The target was a DsrE/DsrF-like family protein from Candidatus Izimaplasma.

Target sequence: MKKLLVVWKSENEIDISKFIVPFTYNSKAQNWFSGVEVLIWGGSQVVITETPKYQEYVKTFIHNEIPVYACKMCADDTGSTEMLESLGVNVMYTGVYLAEKLNSSDWEVLTI

Starting minibinder sequence: GEEEDEEVEEIADELLEIFDSFESPEDYREFADNYDEIKEFIEKLKDIKDETGDEEYAGKLYQLIFELSILKVIKDQ

Predicted starting complex, target first:
């Protein structure tokens, strides 16, 4: 059974609350995938830092053993690094990480 | 039956509307006393989905399961 990486880019409330988040959580909770990770990439970092409800979504992922990563270049550029780290997000350079997942036969990568 | 299934679907819709109105962790915290009742309802909804195979319930079910997980995280704080 494959693992899932959800690349969360969307800033749209409906994409986030009705698709990205419930699908990511249930992919783990319902064993649709053997492992689930999230990469916060791009403008999503801004809306997460502005929206307490989205911050709670991220904390819920981490509490449920869904690791969350964020692009350090984007986070530094937007001033989001400290806040994302306070949620438990691993802020790092993610280019190689993403490329490895995209080339892996063990992972499905879903970008939204 | 169909009337009971419609009533269950209406309750699910009402719960989803409540959760959709939440803007902050404080809203979840204020609602957290309802955790056990909502968990019991979600179990009933899951049983109906499994017995009927009706995928219309699946979307609402998975959304509510996620919302319940947030309540649990906040309740356990």

All structures and binding changes were predicted by a computational model, not measured.

The first candidate combined Y62T and F66Y in the binder's third helix. Tyr62 had made a backbone hydrogen bond to target Asn26 and rested against Asn26, Gln30 and Trp32, while Phe66 had covered target Val21, Pro22, Tyr25 and Tyr57. The calculation strongly disfavored the pair, leaving the starting design as the baseline. No reliable bound arrangement emerged, possibly because a ring was lost at 62 or a hydroxyl entered a largely nonpolar patch at 66.

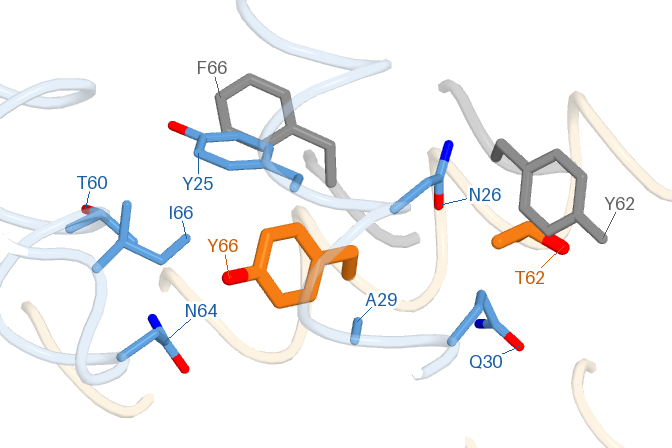
Y62T and F66Y, with old side chains gray, new ones orange, and target residues including Tyr25, Asn26 and Gln30 blue. Dashes in these pictures mark polar contacts in a single prediction; the text follows the consensus of the predictions, so the two can differ.

S69A and V73Y altered the same helix, where Ser69 had touched target Tyr25 and Val73 had met target Thr60 and His63. This candidate was predicted to boost binding and became the baseline. Ala69 stayed against target Tyr25, joined by binder Ile65, and Tyr73 lay against target Lys59 and His63, although binder Gln63 lost its hydrogen bond to the target Ser17 backbone. A small, helix-friendly methyl group, a broader aromatic surface, or both may have helped.

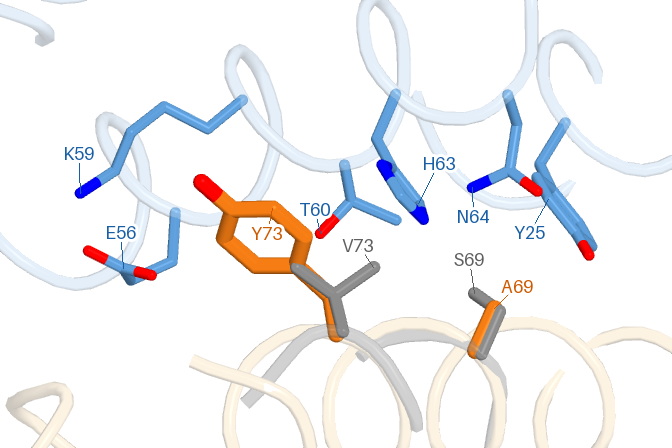
S69A and V73Y with target Tyr25, Lys59, Thr60 and His63.

Next came S24K and P25L. Loop residue Ser24 had grazed target Pro52, and Pro25, opening the second helix, had contacted target Pro52 and Glu56. The replacements were predicted to diminish binding sharply and were dropped. Lys24 found no lasting partner and Leu25 kept only target Glu56, suggesting that longer side chains fitted this corner poorly.

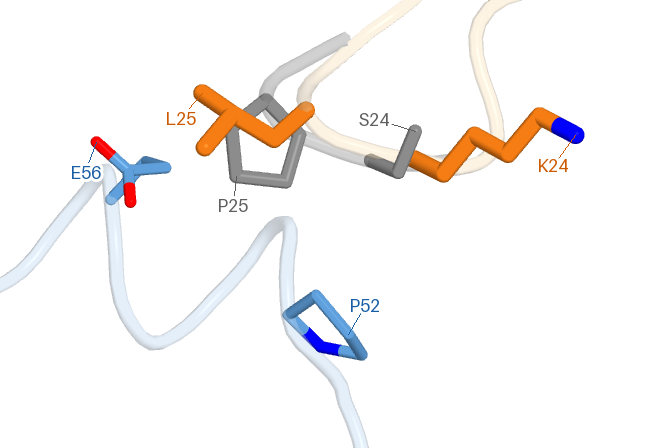
S24K and P25L with target Pro52 and Glu56.

F22A removed the ring from a loop residue whose backbone hydrogen-bonded to target Lys53. Predicted binding was essentially unchanged, and the baseline stood. Ala22 kept the bond, which evidently needed no ring.

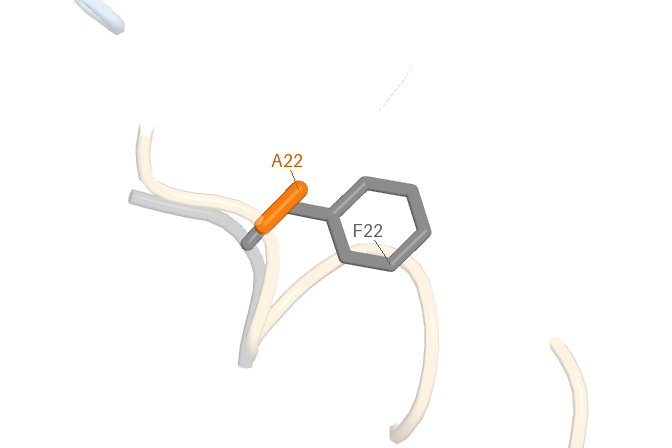
F22A, with no target residue close enough to be drawn.

S24N and P25A returned to the serine near target Pro52 and the proline against target Pro52 and Glu56. The calculation favored this candidate, and both replacements were carried forward. Asn24 brushed target Pro52 and Lys53, Ala25 sat against target Glu56, and binder Glu23 gained a main-chain hydrogen bond to the backbone of target Lys53. Removing the rigid proline may have let the loop settle, although neither replacement was tested alone.

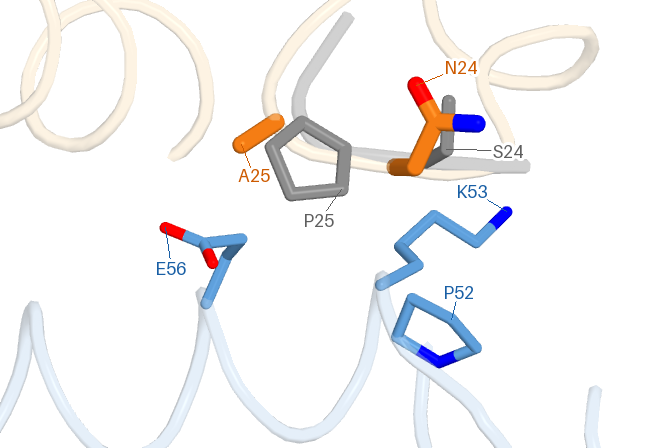
S24N and P25A with target Pro52, Lys53 and Glu56.

F66L replaced the third-helix ring that now contacted target Val21, Tyr25, Tyr57 and Phe61. It was predicted to boost binding and entered the baseline. Leu66 nestled against target Val21, Pro22 and Tyr25. Target Lys53 gained a hydrogen bond with the backbone of binder Phe19 and contact with binder Tyr28, and binder Gln63 recovered its bond to target Ser17. The smaller hydrophobic side chain probably let the surrounding interface seat more closely.

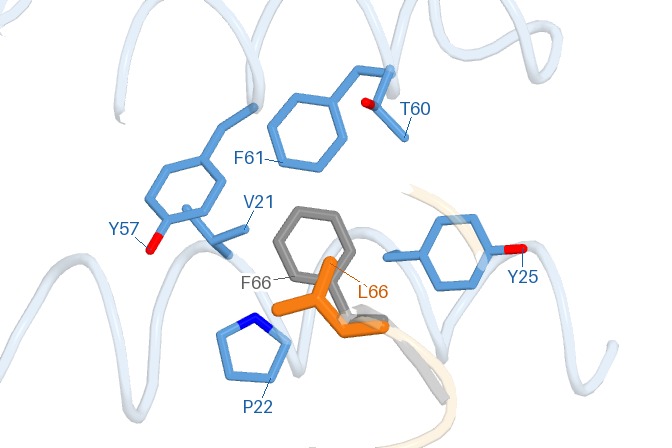
F66L with target Val21, Pro22, Tyr25, Tyr57 and Phe61.

F22A was then paired with L66F, changing the loop residue bonded to target Lys53 and the leucine against target Val21, Pro22 and Tyr25. Disfavored by the calculation, the pair was set aside. Ala22 kept its bond and Phe66 added target Tyr57 and Phe61, but binder Ile74 left target Glu56. Since F22A had been neutral earlier, the bulkier ring was the likelier cause, despite its extra contacts.

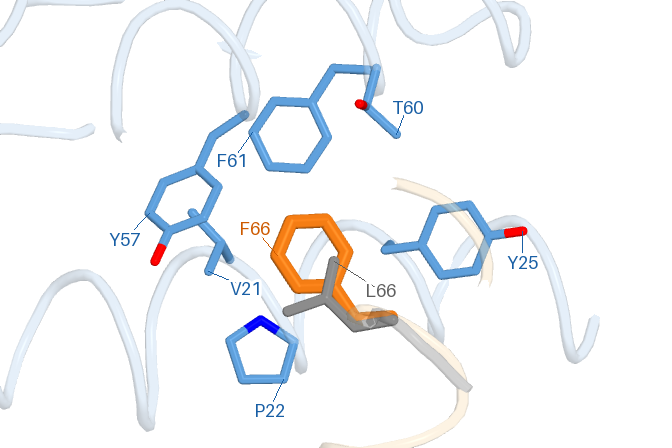
L66F with target Val21, Pro22, Tyr25, Tyr57 and Phe61.

Another candidate joined G1N, at an amino terminus with no lasting target contact, to F22A, at the backbone link to target Lys53. The calculation showed no clear preference, and neither was adopted. Asn1 remained unengaged and Ala22 preserved the link.

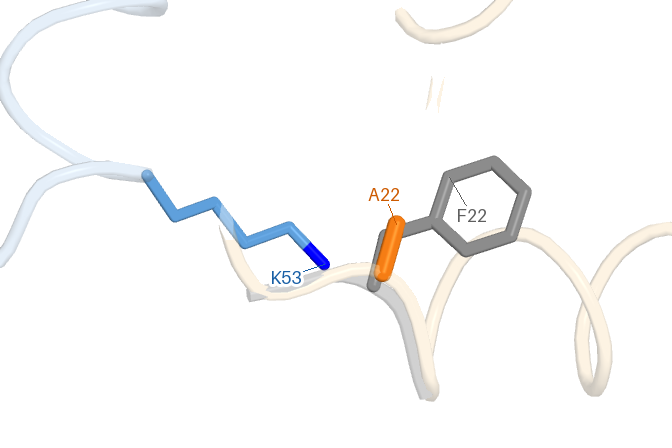
F22A with target Lys53.

Q63V and I70F both lay in the third helix. Gln63 had bonded to the target Ser17 backbone and touched Pro22, while Ile70 had leaned on target Tyr57 and Thr60. Together they were predicted to diminish binding greatly and were discarded. The binder could not be placed with confidence. Valine's inability to form a side-chain hydrogen bond, or crowding by phenylalanine, could have been responsible.

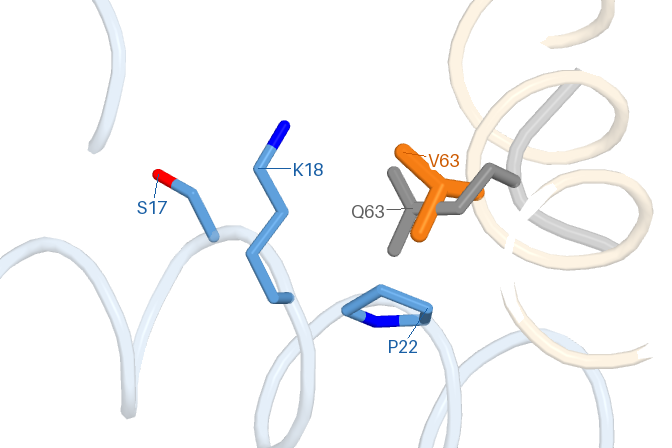
Q63V with target Ser17, Lys18 and Pro22.

F22Y and A25T added hydroxyl groups to the loop residue bonded to target Lys53 and the second-helix residue against target Glu56. The calculation heavily disfavored them, and the baseline held. Tyr22 kept the backbone bond and Thr25 gained a hydrogen bond to target Glu56, but binder Tyr28 parted from target Lys53. The branched threonine may have displaced the helix, though an effect of Tyr22 could not be excluded.

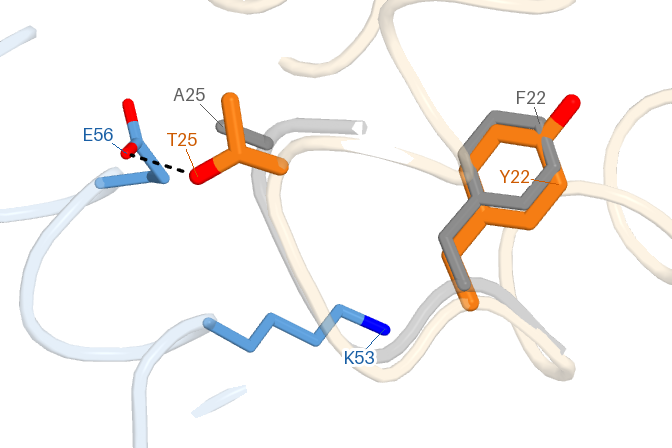
F22Y and A25T with target Lys53 and Glu56.

F22I and A69R changed the same loop contact with target Lys53 and the third-helix alanine facing target Tyr25. This combination was strongly disfavored by the calculation and was not kept. With no dependable complex to inspect, one plausible explanation was that the long, charged arginine lacked room beside the target ring.

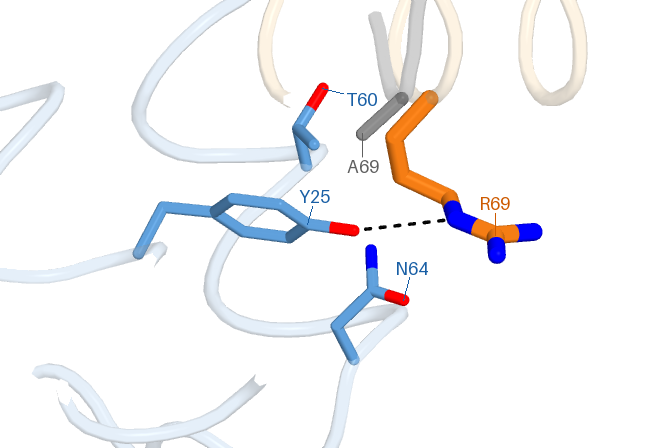
A69R with target Tyr25, Thr60 and Asn64.

F22A was tried alone on the current baseline, in which the Phe22 backbone still bonded to target Lys53. Predicted binding stayed about level, so phenylalanine remained. The bond again survived, consistent with a main-chain role for this position.

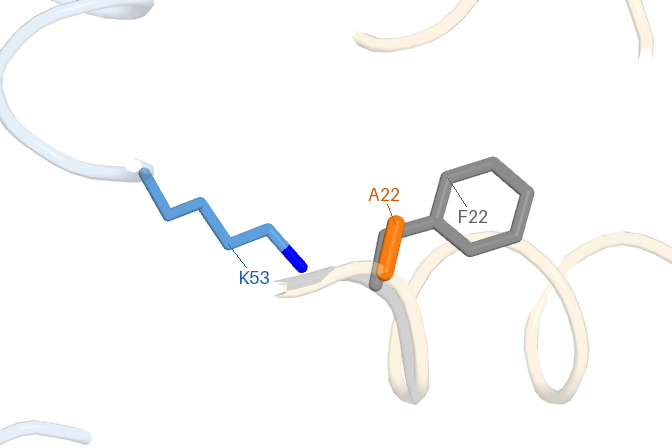
F22A beside target Lys53.

L66Y and A69Y put tyrosines where Leu66 had touched target Val21, Pro22 and Tyr25 and Ala69 had touched that same Tyr25. They were predicted to diminish binding substantially and were rejected. Tyr66 hydrogen-bonded to target Thr60, and Tyr69 to target His63 and the Asn64 backbone. However, binder Phe19 and Tyr28 lost target Lys53, and binder Gln63 lost target Ser17. The large rings seemingly gained local bonds at the expense of the wider fit.

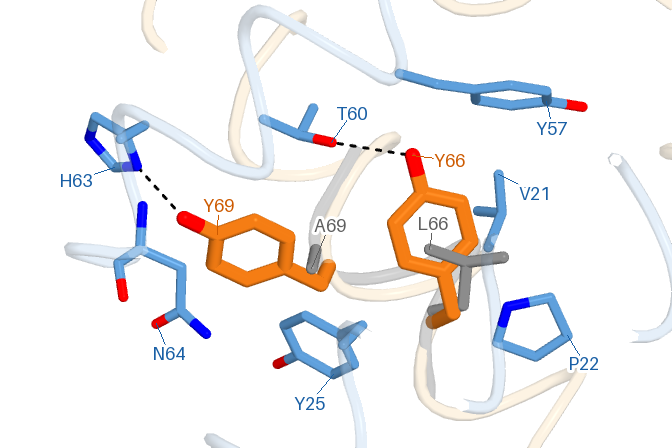
L66Y and A69Y with target Val21, Tyr25, Thr60, His63 and Asn64.

Y28E replaced the second-helix tyrosine lying against target Lys53. The calculation strongly disfavored it, and tyrosine was retained. No trustworthy binding mode was found, even though glutamate could in principle pair with lysine. The ring probably mattered as a surface for the lysine's hydrocarbon chain, or as support for the binder's fold.

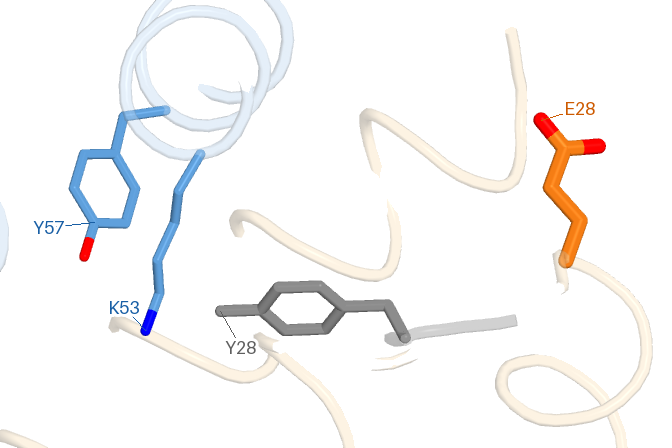
Y28E laid onto the earlier design's pose, with target Lys53 and Tyr57.

D20N and Y28M altered the first-helix salt bridge to target Lys18 and the ring against target Lys53. Predicted to diminish binding severely, they went no further. Asn20 only skimmed the two lysines, Met28 made no stable contact, and the backbones of binder Phe19 and Phe22 released target Lys53. Loss of the charge and loss of the ring may each have contributed.

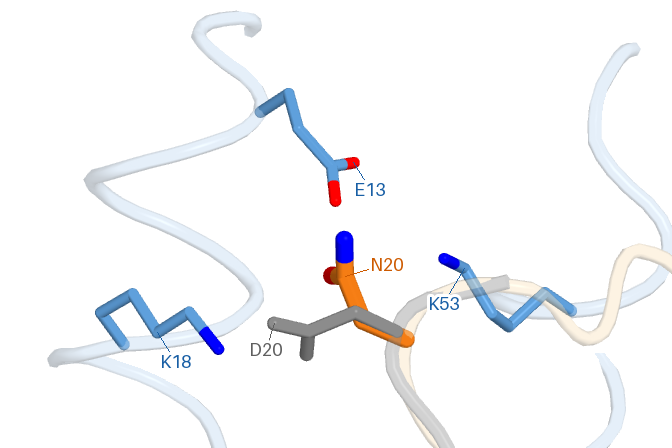
D20N with target Glu13, Lys18 and Lys53.

F22Q and Q63M followed, at the loop residue bonded to target Lys53 and the glutamine engaging target Ser17 and Pro22. The calculation disfavored the candidate by a wide margin, leaving the baseline intact. Its placement on the target was uncertain. Methionine, like valine before it, lacked the amide that bonded to target Ser17, but neither had been tested in isolation.

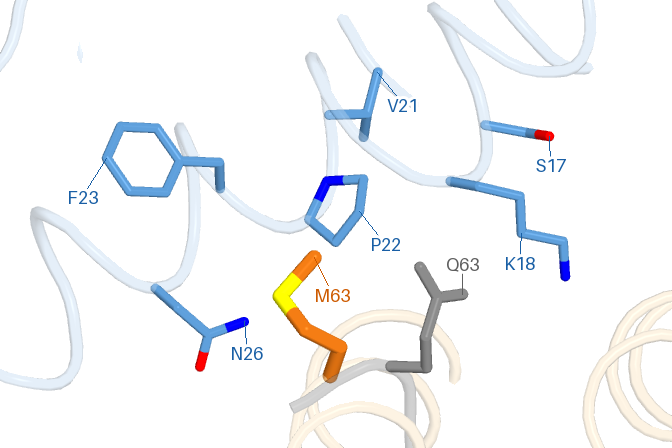
Q63M laid onto the earlier design's pose, with target Ser17, Lys18 and Pro22.

A69N and I74V changed third-helix residues that had rested on target Tyr25 and Glu56, respectively. The pair was predicted to diminish binding and was not adopted. Asn69 hydrogen-bonded to target Tyr25 and Asn64, while Val74 scarcely reached target Glu56. Binder Ile65 lost target Tyr25 and binder Tyr28 lost target Lys53, so the new bonds apparently did not repay the lost packing.

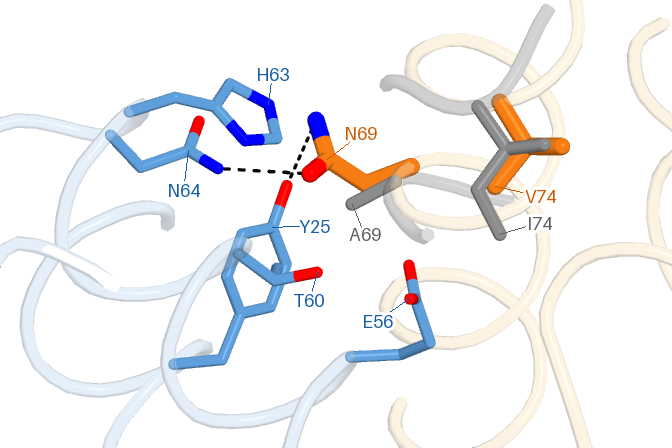
A69N and I74V with target Tyr25, Glu56 and Asn64.

A69H changed only the alanine facing target Tyr25. It was heavily disfavored by the calculation, and alanine stayed. His69 hydrogen-bonded to that tyrosine, but binder Tyr28, Ile65 and Tyr73 separated from target Lys53, Tyr25 and Lys59, respectively. This was the clearest suggestion that bulk at 69 wedged the surfaces apart.

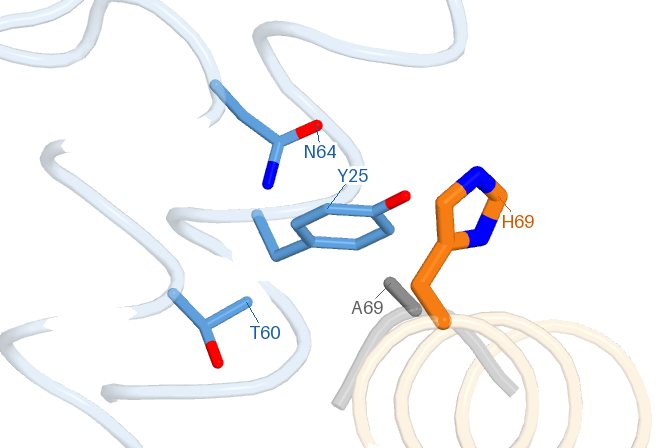
A69H with target Tyr25, Thr60 and Asn64.

E6K reversed the charge of a first-helix residue with no persistent target contact. The calculation was essentially indifferent, and the baseline was kept. Lys6 also stayed clear of the target, presumably too distant to matter.

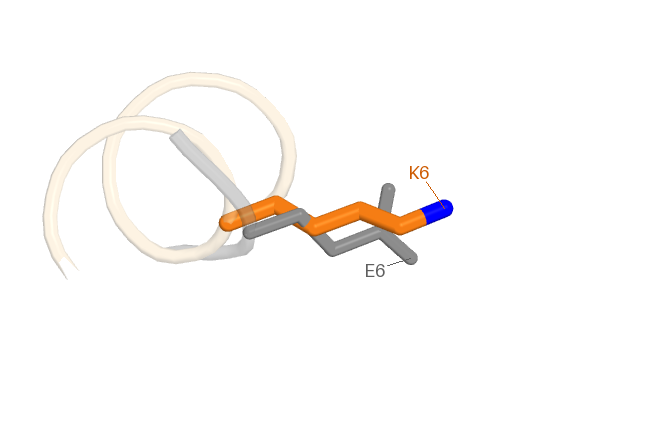
E6K, with no target residue near enough to be drawn.

The best design carried S24N, P25A, F66L, S69A and V73Y. The calculation strongly favored it over the start, and its interface was predicted with confidence.

Final sequence: GEEEDEEVEEIADELLEIFDSFENAEDYREFADNYDEIKEFIEKLKDIKDETGDEEYAGKLYQLILELAILKYIKDQ

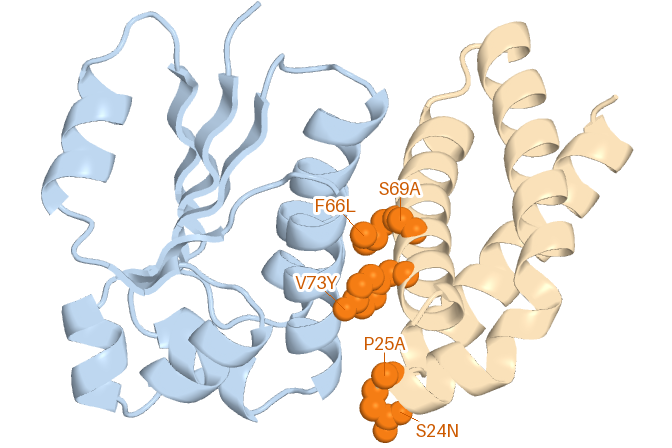
The whole final complex, with the target pale blue, the binder pale orange and side chains that differ from the start as orange spheres.

Overall, the predictions favored a third helix with a compact nonpolar center: Leu66 against target Val21, Pro22 and Tyr25, with Ile65 and a small Ala69 sharing that tyrosine. Around it, the favored design placed aromatic Tyr62 on target Asn26, Gln30 and Trp32, the Gln63 amide on the target Ser17 backbone, and aromatic Tyr73 on target Lys59 and His63. Aliphatic Ile70 covered target Tyr57 and Thr60, and Ile74 met target Glu56. Elsewhere, the predictions favored acidic Asp20 opposite target Lys18, small Ala25 against target Glu56, and a cradle for target Lys53 formed by the binder's Tyr28 ring and its backbone at 19, 22 and 23. Binder positions 1 and 6 tolerated the replacements tried, and 22 tolerated alanine. The calculation disfavored candidates with rings at 66, larger residues at 69, leucine or threonine at 25, or loss of Tyr28, as well as paired replacements that removed Asp20, Tyr62, Gln63 or Ile70. New hydrogen bonds from bulkier side chains did not improve predicted binding when the surrounding packing was lost.